Nanobody substitutions against the J domain of DnaJ

The surface covered by this nanobody (VHH) was a mostly helical patch where isoleucine, leucine and tyrosine side chains lay beside lysines, a glutamine and a glutamate. It belongs to the J domain of the chaperone DnaJ from Buchnera aphidicola subsp. Cinara cedri. Every structure and outcome here was computed, and nothing was measured.

Target sequence: DYYTTLNISNTASQLDIKRAYKKLAIKYHPDRNQGNKTAEEKFKKIKQAYEILSDTKKRNLYDQYG

Starting nanobody: DVQLVESGGGLVQPGGSLRLSCAASGFTFRFYSMGWFRQAPGKEREFIGAIKAGGGTAFYAVSEKGRFTISRDNSKNTLYLQMNSLRPEDTAVYYCAASVKSPSKAPAYLYWGQGTLVTVSS

Modelled complex:
């Protein structure tokens, strides 16, 4: 679940989504987590969640068919 | 711009095999689930199967039991459909599509290719 991945409500605003993404991206950035496989996987999941939720059309499809 | 370009279609005899490719560009391929659909003349678009995002597992419509295999190569941004034991009723335009989830219904897919024609005939 992308909302759980970003630790936000499924009613979150686009601004909330962006803020959550930025916080998590900094925390799990490869530069801060060298060689940490778990952090690498979290970073990939966070980027995927943001890719979908930050675009209103993609988010609507995700919510409708999910 | 997002593009999905199918290739590999053509004329094949019954019982034959064909491998379709779908080249993707303009989006982060590994973040999306990918599906194959087909549409025979005069019929509705039919779901064949899909493969989940990342290195995900494929699943198939019940009607395709064991004849078709879906795979993806995320390093080449390419989706594949291997079709074996082809029958005349497999004649259709085959479409690849991208989705934010792996649903079996066409309206859930964001991006579509233009299609490649497969004709199965003697």
């Amino acid at each position: 679940d992308y909302y759980t991945t970003l630790n936000i409500s499924n009613t979150a605003s686009q601004l909330d989504i962006k803020r959550a993404y930025k916080k998590l991206a900094i925390k799990y950035h490869p530069d801060r987590n060298q060689g940490n496989k778990t952090a690498e996987e979290k970073f990939k999941k966070i980027k995927q969640a943001y890719e979908i939720l930050s675009d209103t059309k993609k988010r609507n499809l995700y919510d409708q068919y999910g | 711009d997002v593009q999905l370009v199918e290739s590999g279609g053509g004329l094949v005899q019954p019982g034959g095999s064909l491998r379709l490719s779908c080249a993707a560009s303009g989006f982060t391929f590994r973040f999306y689930s990918m599906g194959w659909f087909r549409q025979a003349p005069g019929k509705e678009r039919e779901f064949i199967g899909a493969i989940k995002a990342g290195g995900g597992t494929a699943f198939y419509a019940v009607s395709e039991k064991g004849r078709f295999t879906i795979s993806r190569d995320n390093s080449k941004n390419t989706l594949y459909l291997q079709m074996n034991s082809l029958r005349p009723e497999d004649t259709a335009v085959y479409y690849c599509a991208a989705s934010v989830k792996s649903p079996s219904k066409a309206p859930a897919y964001l991006y579509w290719g233009q299609g490649t024609l497969v004709t199965v005939s003697s």

In the starting model, Phe31 and Tyr32 of the binder's CDR1 loop together covered target Lys47, Gln48, Glu51, Ile52 and Lys58. From CDR3, Val100, Lys101, Ala108 and Leu110 met a patch running from target Ile52 to Gly66. Numbering is sequential along each chain and follows no antibody scheme. Each round was built on, and compared with, the current lead, meaning the best design up to that point.

Round 1. K101V, in CDR3, was predicted to be beneficial. The lysine had rested against target Tyr62 and Gly66, and valine kept both contacts while adding target Tyr65. A compact hydrophobic side chain probably suited these aromatic rings better than a long, flexible, charged one. This variant became the current lead.

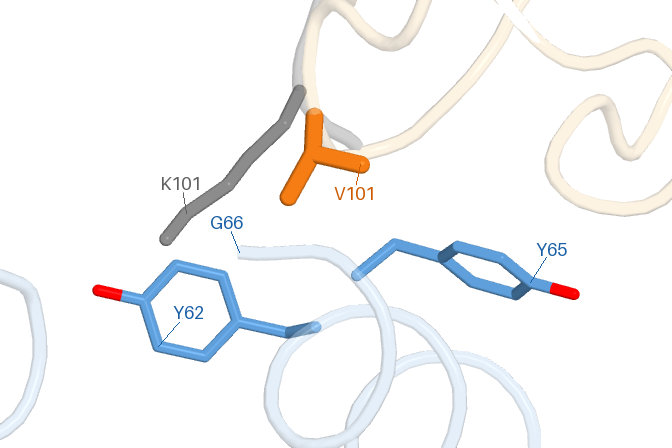
K101V beside target Tyr62, Tyr65 and Gly66, with the old side chain in gray, the new one in orange and target residues in blue. Throughout, dashed lines are the polar contacts of just the one model drawn; the text counts only contacts that most of the models share.

Round 2. F31W+V101S, spanning CDR1 and CDR3, left the design far less likely to bind, by the model. Binder Phe31 had lain against target Lys47, Gln48 and Glu51, and binder Val101 against target Tyr62, Tyr65 and Gly66. The variant could not be placed reliably. Tryptophan may have been too bulky, or serine too small and polar, but the two effects could not be separated.

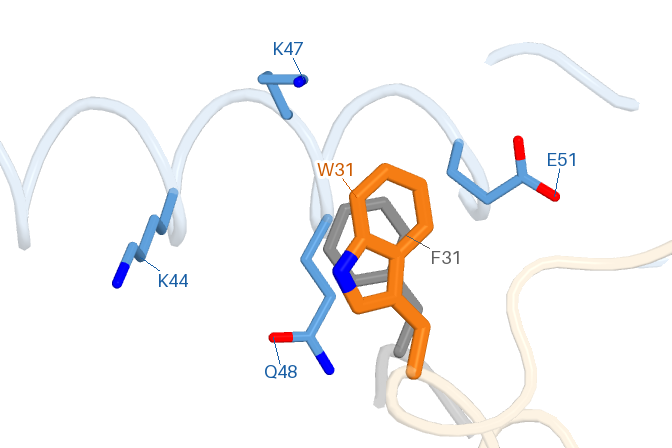
F31W with target Lys44, Lys47, Gln48 and Glu51.

Round 3. With R30S in CDR1, the design was more likely to bind, by the model. Arginine and serine both only grazed target Lys44, so the contacts did not explain the gain. Removing a positive charge near that lysine may have eased repulsion. The substitution joined K101V in the current lead.

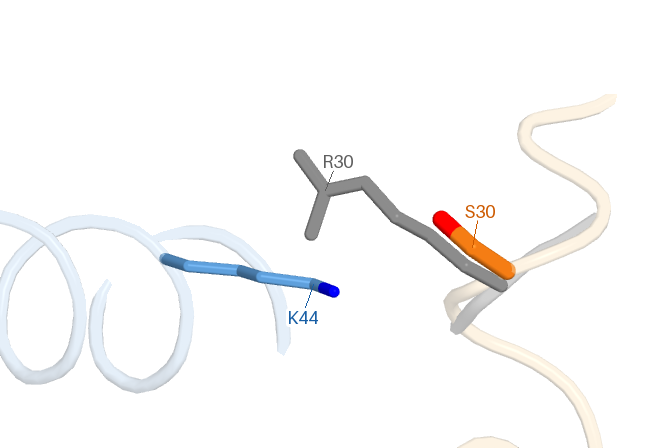
R30S shown with target Lys44.

Round 4. V100W, in CDR3, was predicted to be strongly deleterious. The valine had nestled among target Ile52, Lys58, Leu61 and Tyr62, whereas the tryptophan variant gave no dependable arrangement of the complex. The likely problem was size, since an indole needs much more room than the two methyl groups of valine. Val100 stayed in the binder.

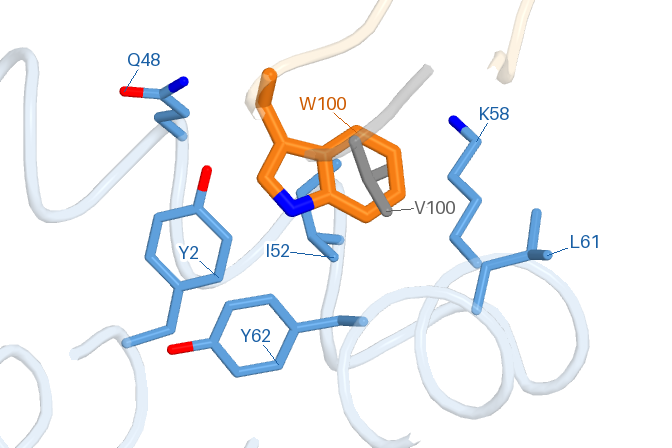
W at binder position 100 (V100W) with target Ile52, Lys58, Leu61 and Tyr62 among the residues drawn.

Round 5. By the model, F31H in CDR1 made the nanobody much less likely to bind. Histidine kept the packing and backbone hydrogen bond with target Gln48 and formed a hydrogen bond to target Glu51, but gave up phenylalanine's packing on target Lys47 and Glu51. Binder Tyr32 also lost target Ile52, while binder Pro103 gained target Tyr65. The new polar bond apparently could not replace the coverage of a nonpolar ring.

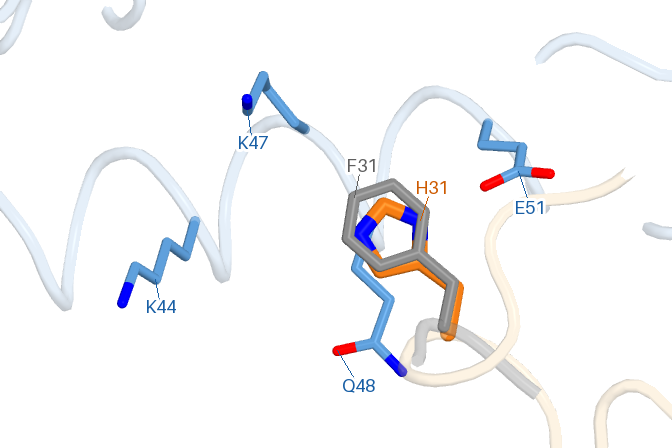
F31H alongside target Lys44, Lys47, Gln48 and Glu51.

Round 6. The CDR3 pair V100E+P107V was predicted to be highly deleterious. Binder Val100 had sat among target Ile52, Lys58, Leu61 and Tyr62, while binder Pro107 only brushed target Leu61 and Tyr65. No trustworthy complex emerged for the variant. Burying a carboxylate in largely nonpolar surroundings was a plausible cause, although losing proline could also have altered the loop.

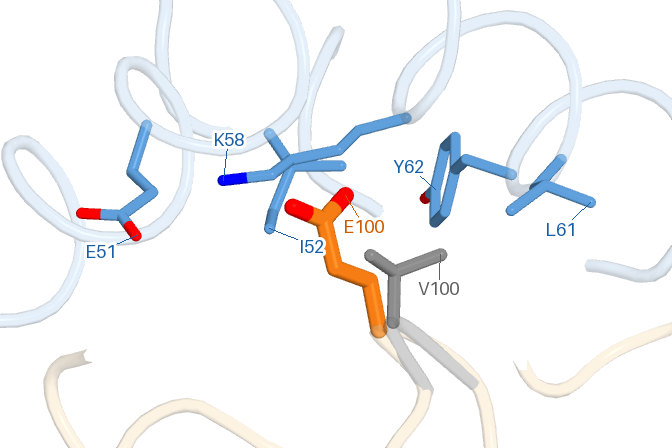
V100E, with the variant overlaid on the earlier design's pose, near target Glu51, Ile52, Lys58, Leu61 and Tyr62.

Round 7. F31D+Y32W changed adjacent CDR1 residues, and the result was far less likely to bind, by the model. The original rings had spanned target Lys47, Gln48, Glu51 and Ile52, with the tyrosine hydrogen bonding to target Glu51 and Lys58. The variant's position was too uncertain to read new contacts. Aspartate removed a ring and tryptophan removed a hydroxyl while adding bulk, and either could have mattered.

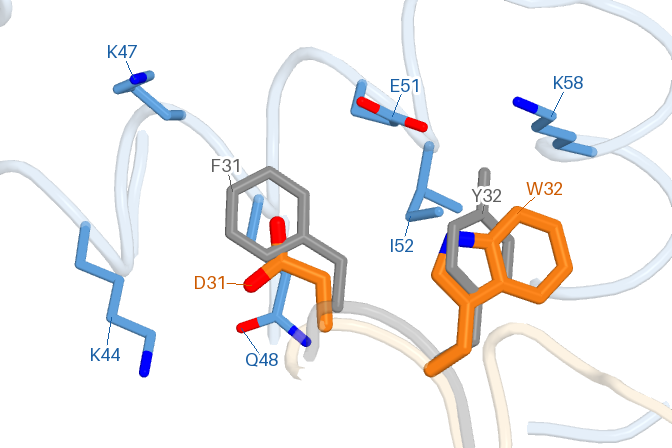
F31D+Y32W superimposed on the earlier design's pose, with target Lys47, Gln48, Glu51, Ile52 and Lys58.

Round 8. Y32D, alone in CDR1, was predicted to be severely deleterious. Tyrosine had combined hydrogen bonds to target Glu51 and Lys58 with packing against target Glu51 and Ile52. With aspartate, the model found no convincing placement. An acid might seem a good partner for the lysine, but this one was probably too short to do the tyrosine's work and may have been repelled by the glutamate.

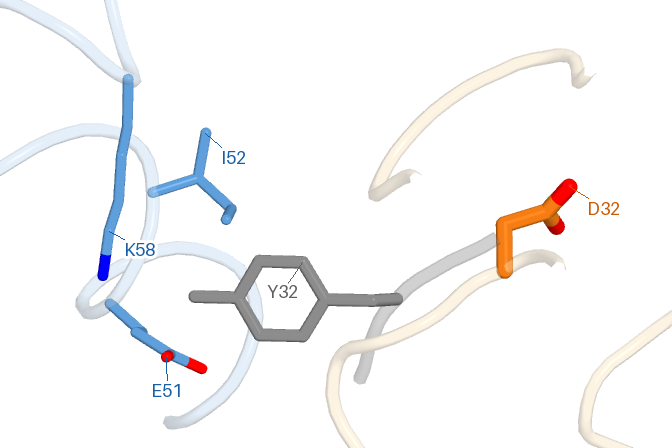
Y32D with target Glu51, Ile52 and Lys58.

Round 9. After L110D in CDR3, the design was much less likely to bind, by the model. In the current lead the leucine leaned on target Lys57, Lys58 and Leu61, and the aspartate variant had no reliable bound structure. Lysine carries a long hydrocarbon stem beneath its charge. The leucine was probably using those stems as a nonpolar surface, so nearby lysines did not make this a good site for an acid.

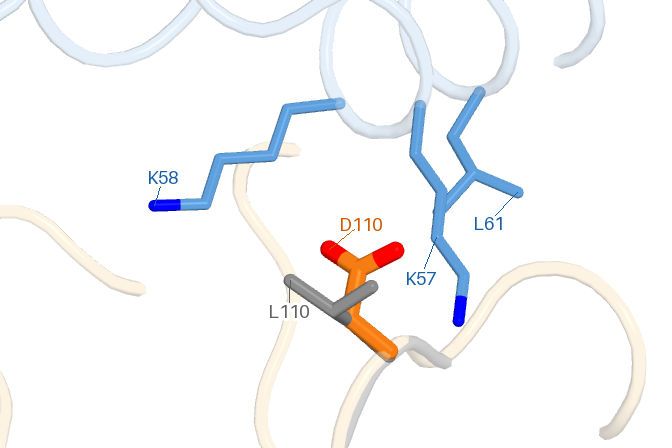
L110D laid over the earlier design's pose, beside target Lys57, Lys58 and Leu61.

Round 10. P103V+P107D replaced both CDR3 prolines and was predicted to be beneficial. Binder Pro103 had hardly reached target Tyr65, whereas Val103 packed against it, as binder Lys105 now did too. Binder Asp107, like the proline before it, only skimmed target Leu61 and Tyr65. Fuller coverage of that tyrosine may explain the gain, but neither substitution was tested alone. Both were carried into the current lead.

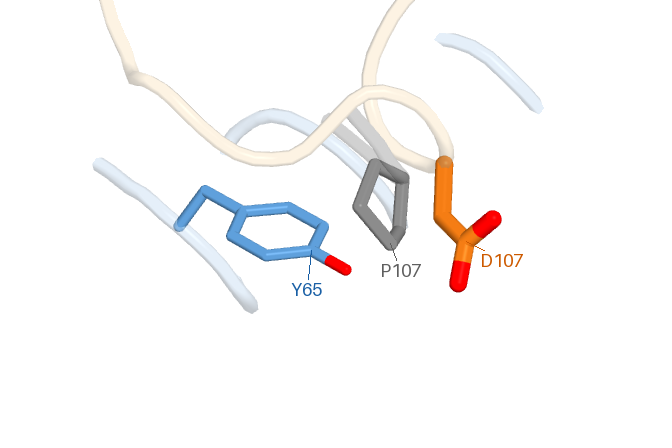
P107D shown with target Tyr65.

Round 11. For V100F in CDR3, the predicted effect was strongly deleterious. Valine's contacts with target Ile52, Lys58, Leu61 and Tyr62 gave way to a complex that could not be modelled with confidence. Together with the tryptophan in round 4, this suggested a site with too little room for an aromatic ring, however hydrophobic.

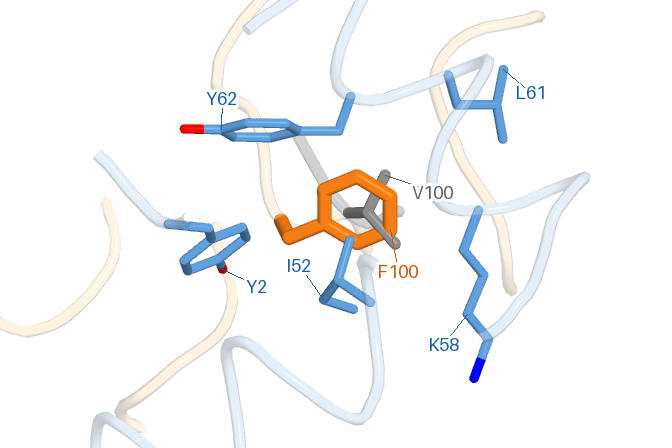
V100F with target Tyr2, Ile52, Lys58, Leu61 and Tyr62.

Round 12. F31L in CDR1 gave a design far less likely to bind, by the model. Leucine still touched target Gln48, but lost the backbone hydrogen bond to it and the packing on target Lys47 and Glu51. Next door, binder Tyr32 stopped packing against target Glu51, Ile52 and Lys58. As with histidine, the disturbance spread, which suggested that phenylalanine's broad, flat ring also helped seat its neighbour.

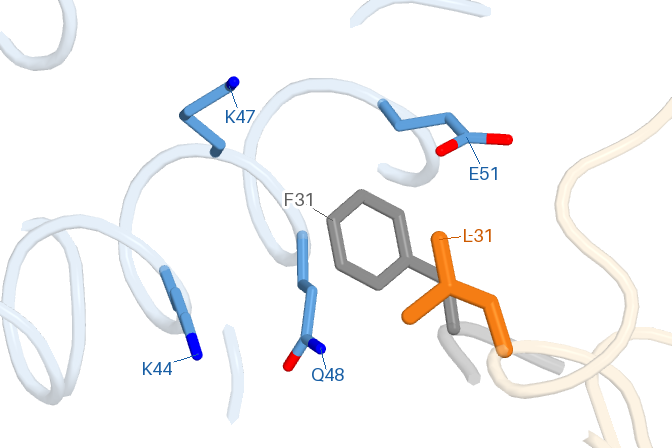
F31L near target Lys44, Lys47, Gln48 and Glu51.

Round 13. F31Y+K105T, in CDR1 and CDR3, was predicted to be highly deleterious. Binder Tyr31 reproduced phenylalanine's contacts, and binder Thr105 met target Tyr65 as the lysine had. The only loss was the packing of binder Tyr32 on target Glu51. The contacts did little to explain so large a drop, and it could not be assigned to either substitution.

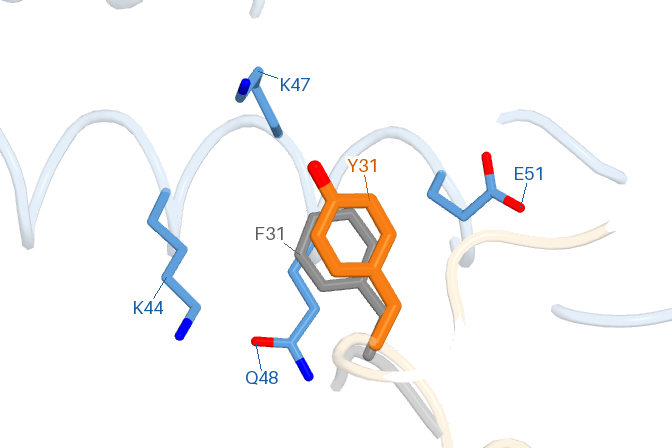
F31Y beside target Lys44, Lys47, Gln48 and Glu51.

Round 14. The CDR1 substitution Y32S made binding much less likely, by the model. Serine held no consistent contact, where tyrosine had engaged target Glu51, Ile52 and Lys58. Binder Phe31 also lost its backbone hydrogen bond to target Gln48, and binder Val100 lost target Leu61. New hydrogen bonds from binder Thr28 to target Glu51 and from binder Asp107 to target Tyr65 did not compensate. A hydroxyl seemed of little use here without the ring's reach and packing surface.

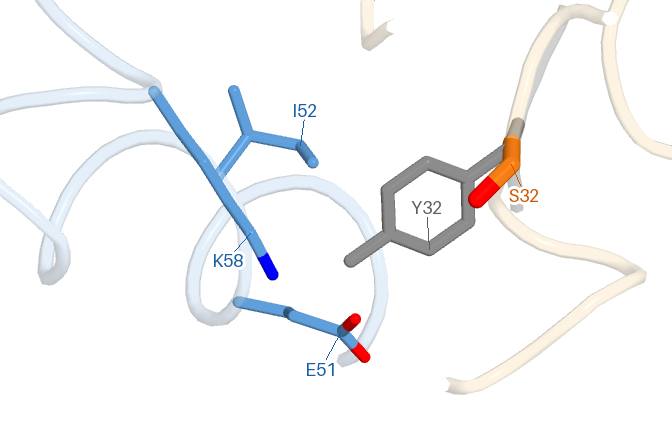
Y32S alongside target Glu51, Ile52 and Lys58.

Round 15. V101F, in CDR3, was predicted to be severely deleterious. Valine had been tucked against target Tyr62 and Tyr65, and the phenylalanine variant could not be positioned with any certainty. Aromatic rings often pack well together, but this spot apparently preferred a compact side chain, in keeping with valine's advantage over lysine.

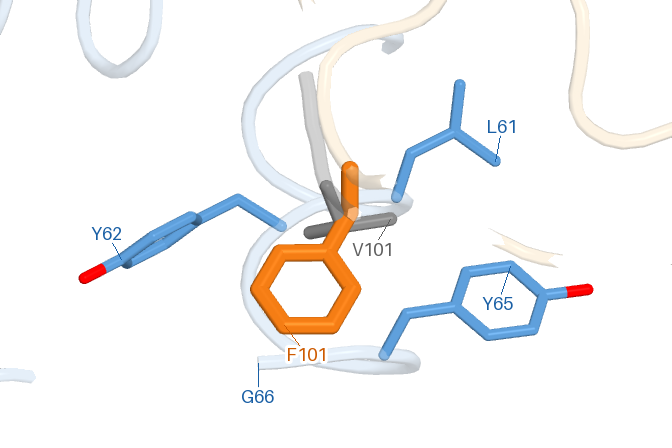
V101F with target Leu61, Tyr62, Tyr65 and Gly66.

Round 16. With A53M in CDR2, the design was less likely to bind, by the model, though the drop was smaller than the other losses. Alanine had lightly touched target Gln48, and methionine made only glancing contact with target Tyr2 and Gln48. Binder Asp107 gained a hydrogen bond to target Tyr65, but binder Phe31 lost its backbone bond to target Gln48. The longer side chain may have nudged CDR1 without adding useful packing, and it was not kept.

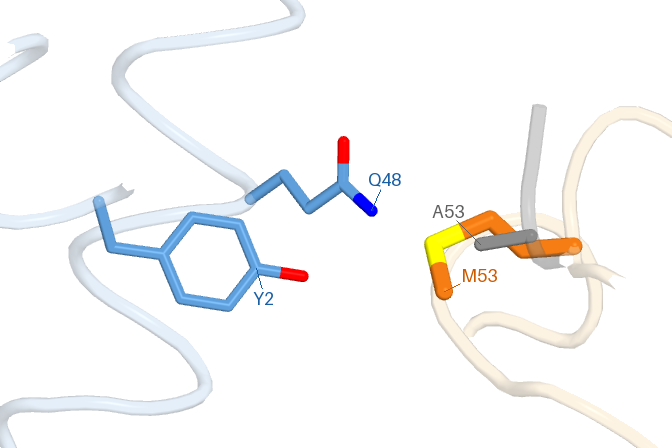
A53M with target Tyr2 and Gln48.

The best design overall came from round 10 and carried R30S+K101V+P103V+P107D. By the model, it was far more likely to bind than the start, although confidence in its predicted interface was moderate.

Final nanobody: DVQLVESGGGLVQPGGSLRLSCAASGFTFSFYSMGWFRQAPGKEREFIGAIKAGGGTAFYAVSEKGRFTISRDNSKNTLYLQMNSLRPEDTAVYYCAASVVSVSKADAYLYWGQGTLVTVSS

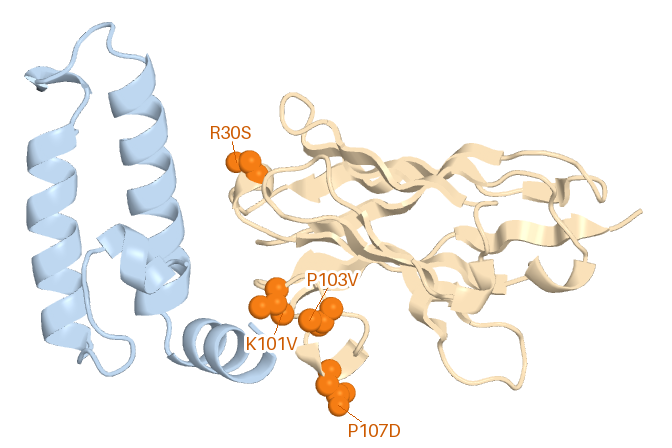
The whole final complex, with the target in pale blue, the binder in pale orange and the side chains that differ from the start as orange spheres.

In the binder's CDR1, the predictions favored two particular aromatics: Phe31 across target Lys47, Gln48 and Glu51, and Tyr32 packing on target Ile52 while hydrogen bonding to target Glu51 and Lys58. In CDR3 they favored aliphatic side chains, with Val100 among target Ile52, Lys58, Leu61 and Tyr62, Val101 against target Tyr62 and Tyr65, and Leu110 along target Lys57, Lys58 and Leu61. Binder Val103, Lys105 and Ala108 completed the cover over target Tyr65, though Val103 was only tested together with Asp107. At the binder's rim, serine was preferred to arginine at position 30, and alanine to methionine at 53. The predictions argued against aromatic bulk at binder positions 100 and 101, aspartate at 32 or 110, and trading either CDR1 ring for a smaller side chain, even when new hydrogen bonds appeared.